Student: How does a helical minibinder grip a site where strand edges and loops mix exposed backbone, greasy side chains and charges of both signs? The target is the plasmid pRiA4b Orf3-like domain-containing protein from a Chitinophagaceae bacterium.

Target sequence: MPVLKFRVSWEDEESIFRDILIRSAQTFLEFHEAILNAFEFLPEQNATFFRSNDRWQRGREIILQPDDQSRKVSPLLMATTLMEDAVRNPNEKFIYLYDFVKRWTFLIELIAVTREGNNQNYPICIRKEGPPPKQYGKKKPDGDQMIETEDKYDLEDQEGDAGFSEEGEHLDSEEDENF

Starting binder: QLFFLFLMLDLDDEDFLEILFKLRREFIEYIRERGGGDDEIERAVIRMFREMWRMALRRLSREDQ

Structure prediction before any mutation:
């Protein structure tokens, strides 16, 4: 069974990311739970995925719970949507929105596909880069709380700018705009 | 030319997918650096990557021959 490797990056600072392995036959609900666990968020809030593209436009939603909101295209449900049902391209992209008030936003890209490992319990977070976003801290800014250098540059220097990462192995500054 | 090279190498499906991911990413970066993205040829190349993905993923699946 194919195993999908996703990089999940915090939109405000793309050097903060997690790499997660998940089987193609697992659900978006399992993926949602793995993302929250990898970023150390409590699962107390609502969430949604958007299908996306190379310009990071928000497409069809994959929602956590049924709702009565009117949409032009009916949403899919996380609990019943398999990863393989939505992954149709190399470098397939999604946007994950957690907590509709605070709007924690993560950019997701499929970066590899491998074979299933022996006796592995998927999903697995295999890489953590940078500290988790501060769920209750201020998002203080040099402006609009971008990847700007608020506190992220006064951290351990080794590869990362994060005092929370495991010894930064490398830090990528992905000042990438959508194309 | 490059497409024929992939077909002729007879790579393991995991290795082929790794190359496919890299080439697509590089092609998107190339388009973006030139300010492109709306050209019909560029879109056709992107569709070709999707088709190659679909074929390779099917072969990686144990249900596919």
């Amino acid at each position: 069974m194919p195993v999908l490797k996703f990089r999940v990056s915090w939109e405000d600072e793309e050097s903060i990311f997690r790499d997660i392995l998940i089987r193609s036959a697992q659900t978006f609900l399992e993926f949602h739970e793995a993302i929250l666990n990898a970023f150390e968020f409590l699962p107390e809030q609502n969430a949604t995925f958007f299908r996306s593209n190379d310009r990071w436009q928000r497409g069809r939603e994959i929602i956590l719970q049924p709702d009565d909101q009117s949409r032009k295209v009916s949403p899919l449900l996380m609990a019943t949507t398999l990863m393989e049902d939505a992954v149709r391209n190399p470098n397939e992209k999604f946007i994950y929105l957690y907590d509709f008030v605070k709007r924690w936003t993560f950019l997701i890209e499929l970066i590899a596909v491998t074979r299933e490992g022996n006796n592995q319990n998927y999903p697995i977070c295999i890489r953590k880069e940078g500290p988790p976003p501060k769920q209750y801290g201020k998002k203080k800014p040099d402006g609009d709380q971008m990847i700007e250098t608020e506190d992220k540059y006064d951290l351990e220097d080794q590869e990362g700018d994060a005092g929370f990462s495991e010894e930064g192995e490398h830090l990528d500054s992905e000042e990438d705009e959508n194309f | 030319q490059l497409f024929f090279l992939f077909l002729m190498l007879d790579l393991d499906d995991e290795d082929f997918l790794e190359i496919l991911f890299k080439l697509r990413r590089e092609f998107i970066e190339y388009i973006r650096e030139r300010g492109g993205g709306d050209d019909e040829i560029e879109r056709a190349v992107i569709r070709m990557f999707r088709e190659m993905w679909r074929m390779a993923l099917r072969r990686l699946s144990r249900e596919d021959q």

Tutor: It has to cover the nonpolar patches without stranding polar groups that would otherwise bond to water. All structures and binding effects here come from calculation, not experiment.

The binder's second helix lies along the target's E109 to R115 strand and reaches P90 and D54. Its third helix meets the target's V87 to P90 loop and P2. Each step edits the reference, the best design so far.

Student: What happens with R50Y/W53T/L60D?

Tutor: A large predicted loss. All sit in the third helix, where R50 touches target N89, W53 spans V87 to P90, L110 and V113, and L60 rests against P2 and R115. The variant has no reliable placement. Threonine probably leaves much of the tryptophan's space empty, though the edits cannot be separated.

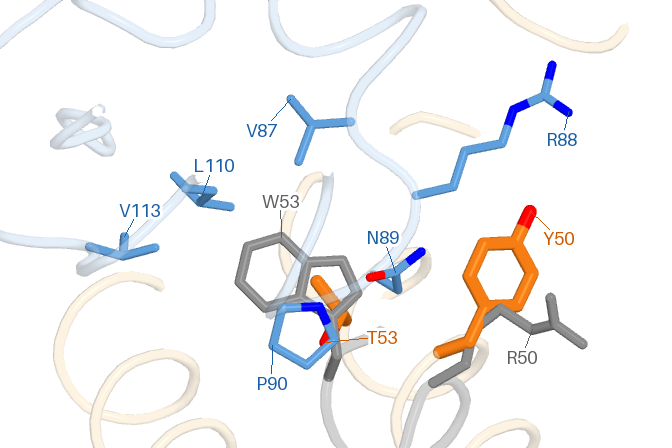
W53T and R50Y near target V87 to P90, L110 and V113, with old side chains gray, new ones orange and target residues blue. These views use one predicted model apiece and draw its polar contacts as dashes; the text goes by what most predictions agree on, which may be fewer bonds.

Student: And D38N/F49L/L60I?

Tutor: It is disfavored by the calculation. Binder loop residue 38 loses its faint touch on target R55, L49 grazes P90 as phenylalanine did, and I60 keeps P2 and R115. The binder shifts, gaining polar links to R115 and P90, while its E14 leaves T114 and its L20 leaves P90. That lost packing may be the cost.

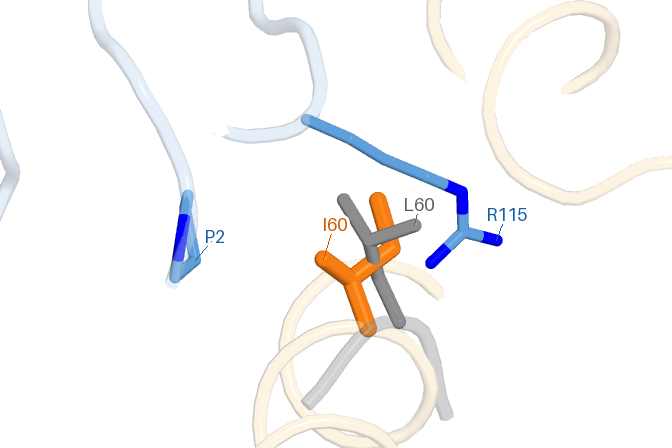
L60I beside target P2 and R115, with the old binder laid onto the new pose.

Student: What about D12E/L60F?

Tutor: This comes out far behind in the prediction, with no trustworthy pose. The binder's loop residue D12 forms a salt bridge with target R115, which L60 also touches. A longer acid and a bulkier ring could each upset that corner.

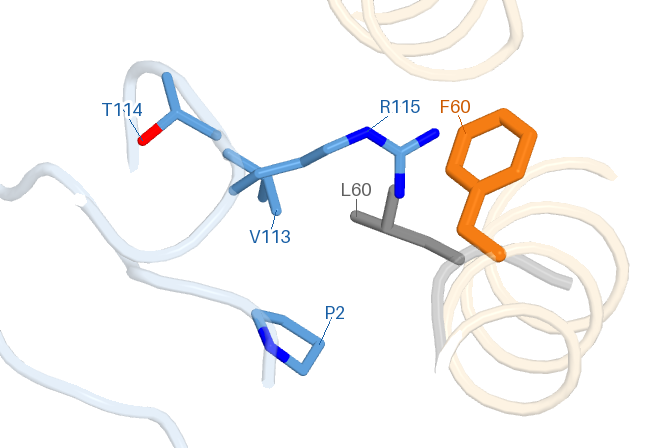
L60F near target P2 and V113 to R115, with the variant laid onto the earlier pose.

Student: How does R50F/W53Q fare?

Tutor: It is predicted to impair binding severely. The binder no longer settles convincingly against the target loop that R50 and W53 touched. Polar glutamine seems a poor replacement for a broad ring against V87, P90 and L110, but position 50 changes too.

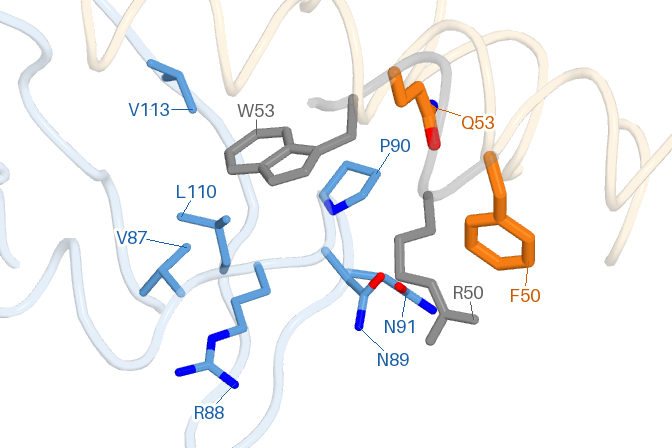
W53Q and R50F near target V87 to N91, L110 and V113.

Student: And F21W/R25M?

Tutor: The calculation strongly disfavors it, and the pose is uncertain. In the second helix, F21 nestles among target P90, N91 and L110 to V113, while R25 pairs with E109. Tryptophan may be too large there, and methionine cannot make that salt bridge. Either could matter.

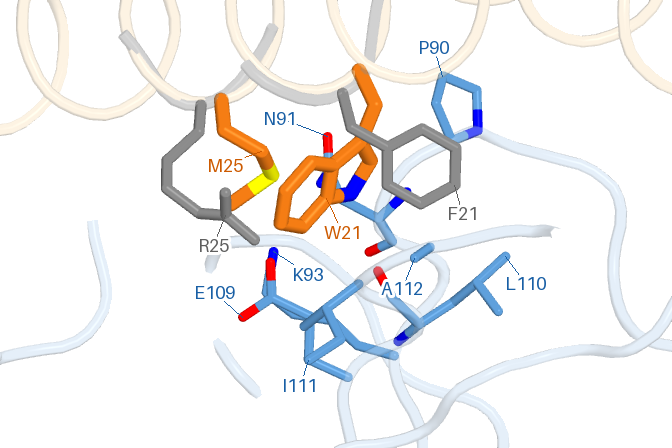
F21W and R25M near target P90, N91, K93 and E109 to A112, with the variant laid onto the earlier pose.

Student: What does F21I/I46F do?

Tutor: It gives a predicted gain and becomes the reference. I21 keeps target P90, I111 and A112, gives up L110 and V113, and makes a backbone hydrogen bond with N91. In the third helix, F46 brushes D54, where isoleucine had no lasting contact. The binder shifts, so its R24 bonds to the P90 backbone and its F49 leans on that proline. A smaller residue at 21 may permit better seating, though F46 could contribute.

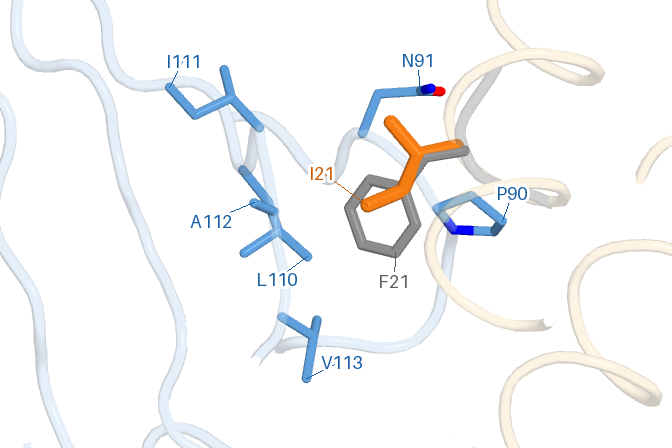
F21I beside target P90, N91 and L110 to V113, with the old binder laid onto the new pose.

Student: What about R32F/W53F?

Tutor: This comes out ahead in the prediction, and both edits carry forward. In the second helix, R32 only grazed target D54, whereas F32 lies against D54 and R55. Binder G36 gains a backbone hydrogen bond with R55, while R24 loses its bond to P90. F53 gives up V113 but still covers V87 to P90 and L110, so a smaller ring appears sufficient. Neither edit can claim the gain alone.

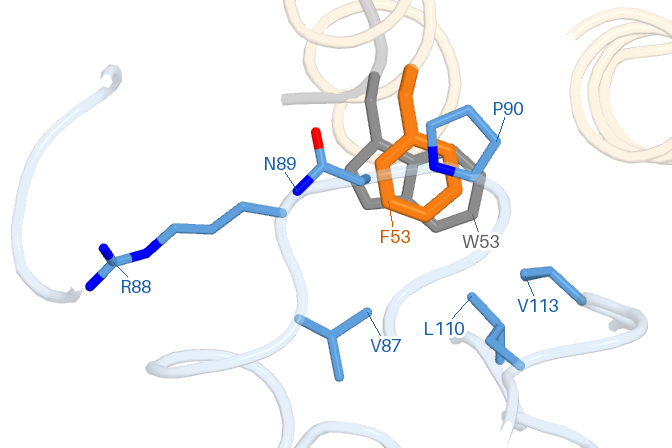
W53F beside target V87 to P90, L110 and V113.

Student: And R50D/F53L?

Tutor: The predicted loss is large. Position 50 trades a hydrogen bond to the target's E174 backbone for contact with N89. L53 keeps R88 to P90 but misses V87 and L110, suggesting that leucine underfills the patch. Binder R24 and R25 find new contacts at N89 and N91, but D12 loses its salt bridge with R115.

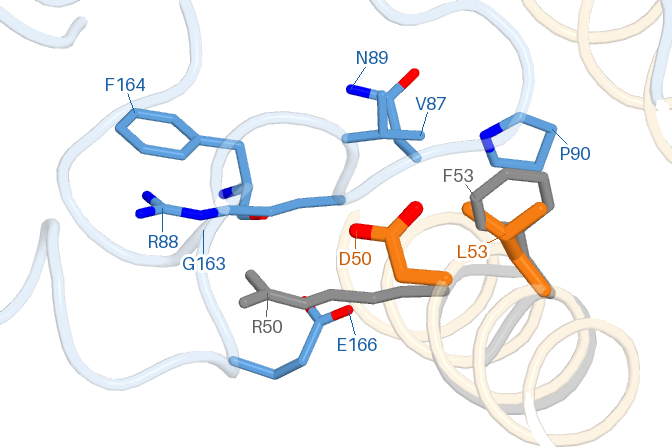
F53L and R50D near target V87 to P90 and F164, with the old binder laid onto the new pose.

Student: How about I28V/F32R?

Tutor: The prediction is essentially level, so the reference stays. In the second helix, V28 touches target D54 as isoleucine did. R32 replaces the ring's packing with a hydrogen bond to the D54 backbone, and binder G36 loses its bond to R55. This loop seems to accept either chemistry at 32.

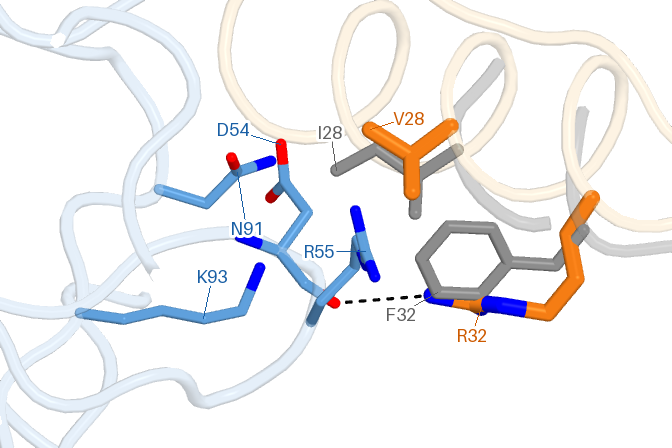
I28V and F32R near target D54, R55, N91 and K93.

Student: And E40A/M55E?

Tutor: The calculation shows no real preference. Both third-helix positions lack persistent target contact before and after, which probably explains why moving a negative charge between them matters little.

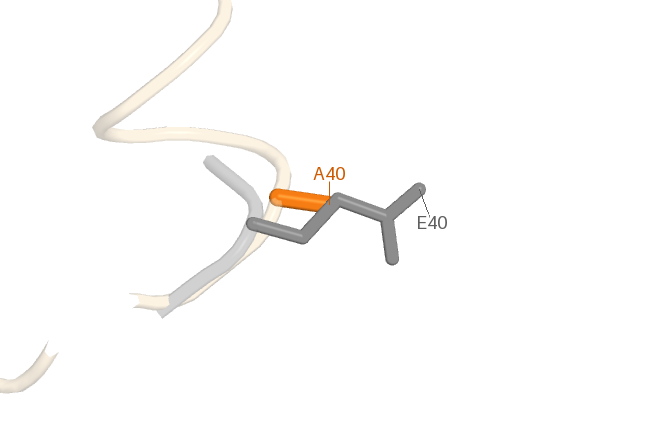
E40A, with no target residue close enough to be drawn.

Student: What happens with I28V/S61A?

Tutor: Predicted binding is about unchanged. V28 still meets target D54, and A61, in the third helix, meets P2 as serine did. Neither the extra carbon nor the hydroxyl seems needed.

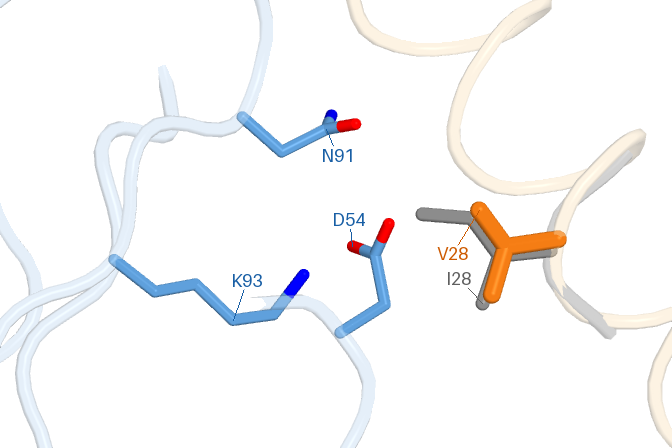
I28V near target D54, N91 and K93.

Student: And E14H/E63W?

Tutor: That is predicted to impair binding. In the second helix, H14 still touches target T114 and R115, but loses the glutamate's salt bridge and hydrogen bond to the R115 backbone. Near the end of the third helix, E63 also pairs with R115, whereas tryptophan finds no stable partner. Binder L60 slips off R115 too, although R50 gains N89. Stripping acids from around the arginine is the likely cost.

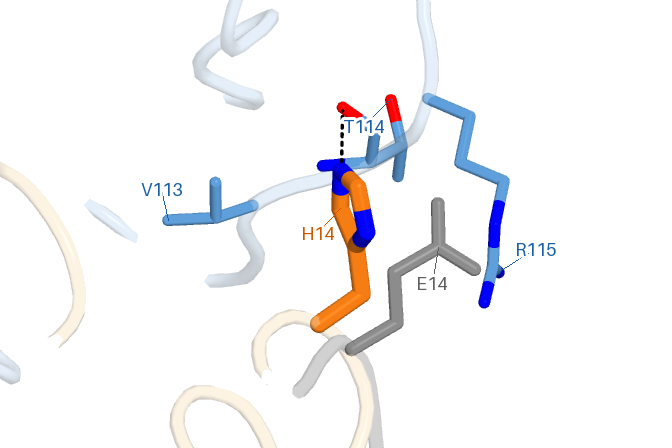
E14H beside target V113, T114 and R115.

Student: What about I21V/R50H?

Tutor: It draws level in the prediction and is not kept. V21 loses target A112 but retains P90, I111 and the backbone bond with N91. H50 leaves E174 to hydrogen-bond with N89 and the R88 backbone. Nearby, binder R24 switches its hydrogen bond from N91 to P90, F53 gains V113, and F49 loses P90. These exchanges may cancel.

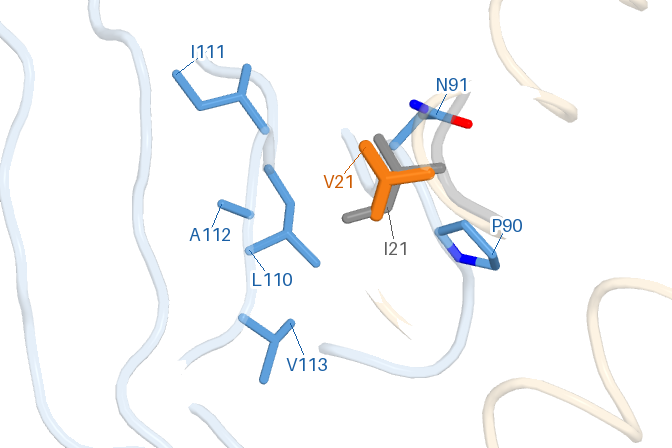
I21V beside target P90, N91 and L110 to V113.

Student: And F49Y/R50K?

Tutor: There is no appreciable predicted change. Y49 only skims target P90, where phenylalanine sat more firmly, and K50 rests against R88 instead of bonding to E174. That bond again looks dispensable.

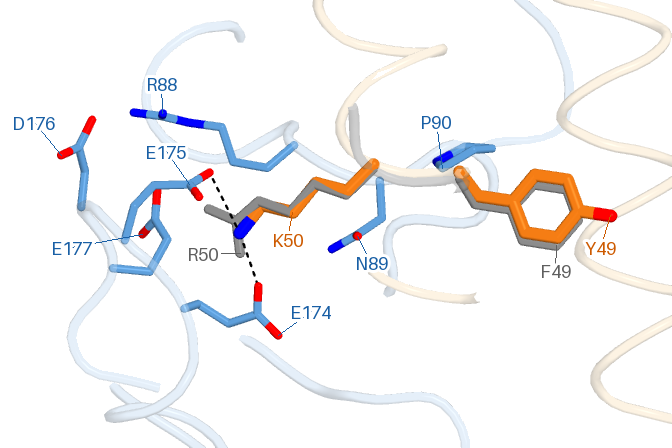
R50K and F49Y near target R88 to P90 and E174 to E177.

Student: How does I28V/F53L fare?

Tutor: It falls far behind in the prediction. With no dependable pose, neither the contact of 28 with target D54 nor that of 53 with V87 to P90 and L110 can be traced. I28V appears in the earlier neutral pairs, so suspicion falls on losing the ring at 53.

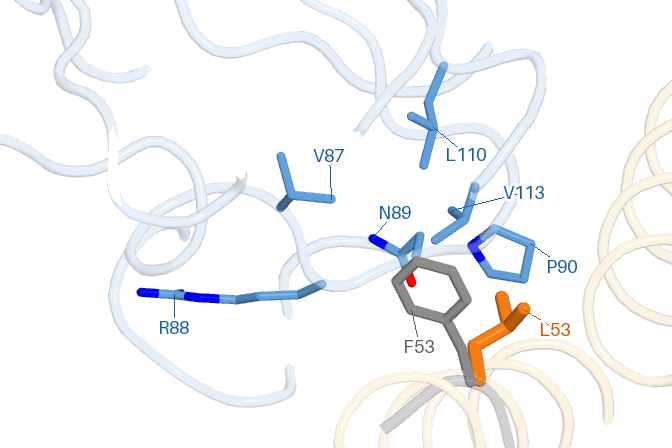
F53L near target V87 to P90, L110 and V113, with the variant laid onto the earlier pose.

Student: And R47L/F53L?

Tutor: It is heavily disfavored by the calculation, again without a credible placement. Binder R47, in the third helix, has no regular target partner to lose. F53L now accompanies a large predicted loss with each different companion edit, suggesting that hydrophobicity alone cannot replace the ring's breadth.

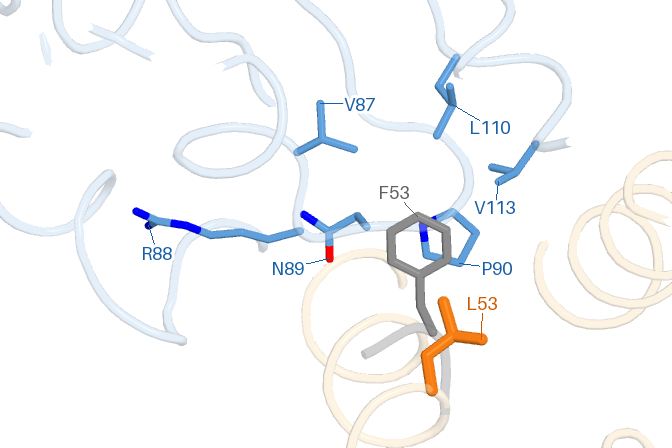
F53L beside target V87 to P90, L110 and V113, with the variant overlaid on the earlier pose.

Student: What does E18N/R54L/D64S do?

Tutor: It is predicted to improve binding and becomes the reference. None of the old side chains holds a steady contact. Now N18, in the second helix, touches target A112 and hydrogen-bonds to the V113 backbone, as suits an amide beside a strand. In the third helix, L54 lies against R88 without arginine's like charge, and S64 bonds to the M1 backbone. Binder I21 regains L110, while E14 loses packing against R115 but keeps its salt bridge. The credit cannot be divided among the edits.

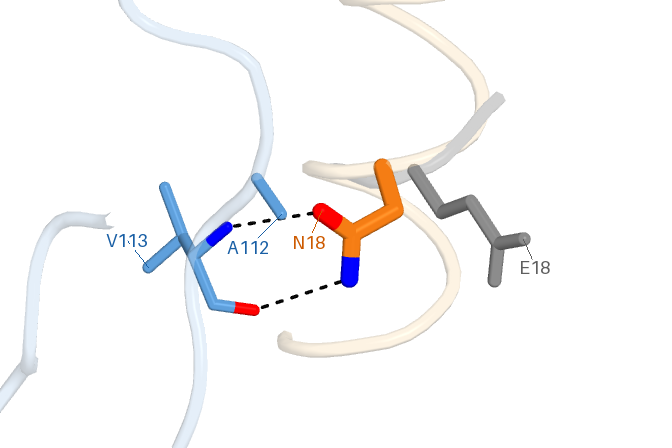
E18N beside target A112 and V113.

Student: Which design is best overall?

Tutor: That one, carrying E18N/F21I/R32F/I46F/W53F/R54L/D64S. It comes out far ahead of the start in the prediction, with a confidently modelled interface.

Final binder: QLFFLFLMLDLDDEDFLNILIKLRREFIEYIFERGGGDDEIERAVFRMFREMFLMALRRLSRESQ

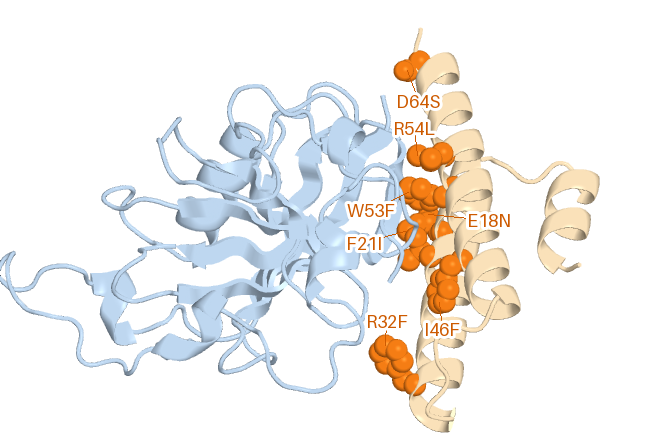
The whole final complex, with the target pale blue, the binder pale orange and side chains that differ from the start as orange spheres.

Student: So what does this target want from a binder?

Tutor: The predictions favor a nonpolar core around target P90. The clearest requirement is an aromatic ring at binder position 53, phenylalanine or tryptophan, reaching V87 and L110. Position 21 suits a compact branched residue, isoleucine or valine, with binder L17, L20 and F49 adding nearby packing.

Around that core, the favored design places acids at 12, 14 and 63 toward target R115, and arginines at 24 and 25 toward D54 and E109. It also has neutral hydrogen-bonding residues at 18 and 64 for exposed backbone, and leucines at 54 against R88 and at 57 and 60 against P2. Positions 28, 32, 50 and 61 tolerate some variation.

The calculations argue most strongly against leucine, threonine or glutamine at 53. They also caution against removing the acids around R115, replacing L60, or enlarging 21 while dropping R25, though each of those changes comes bundled with others.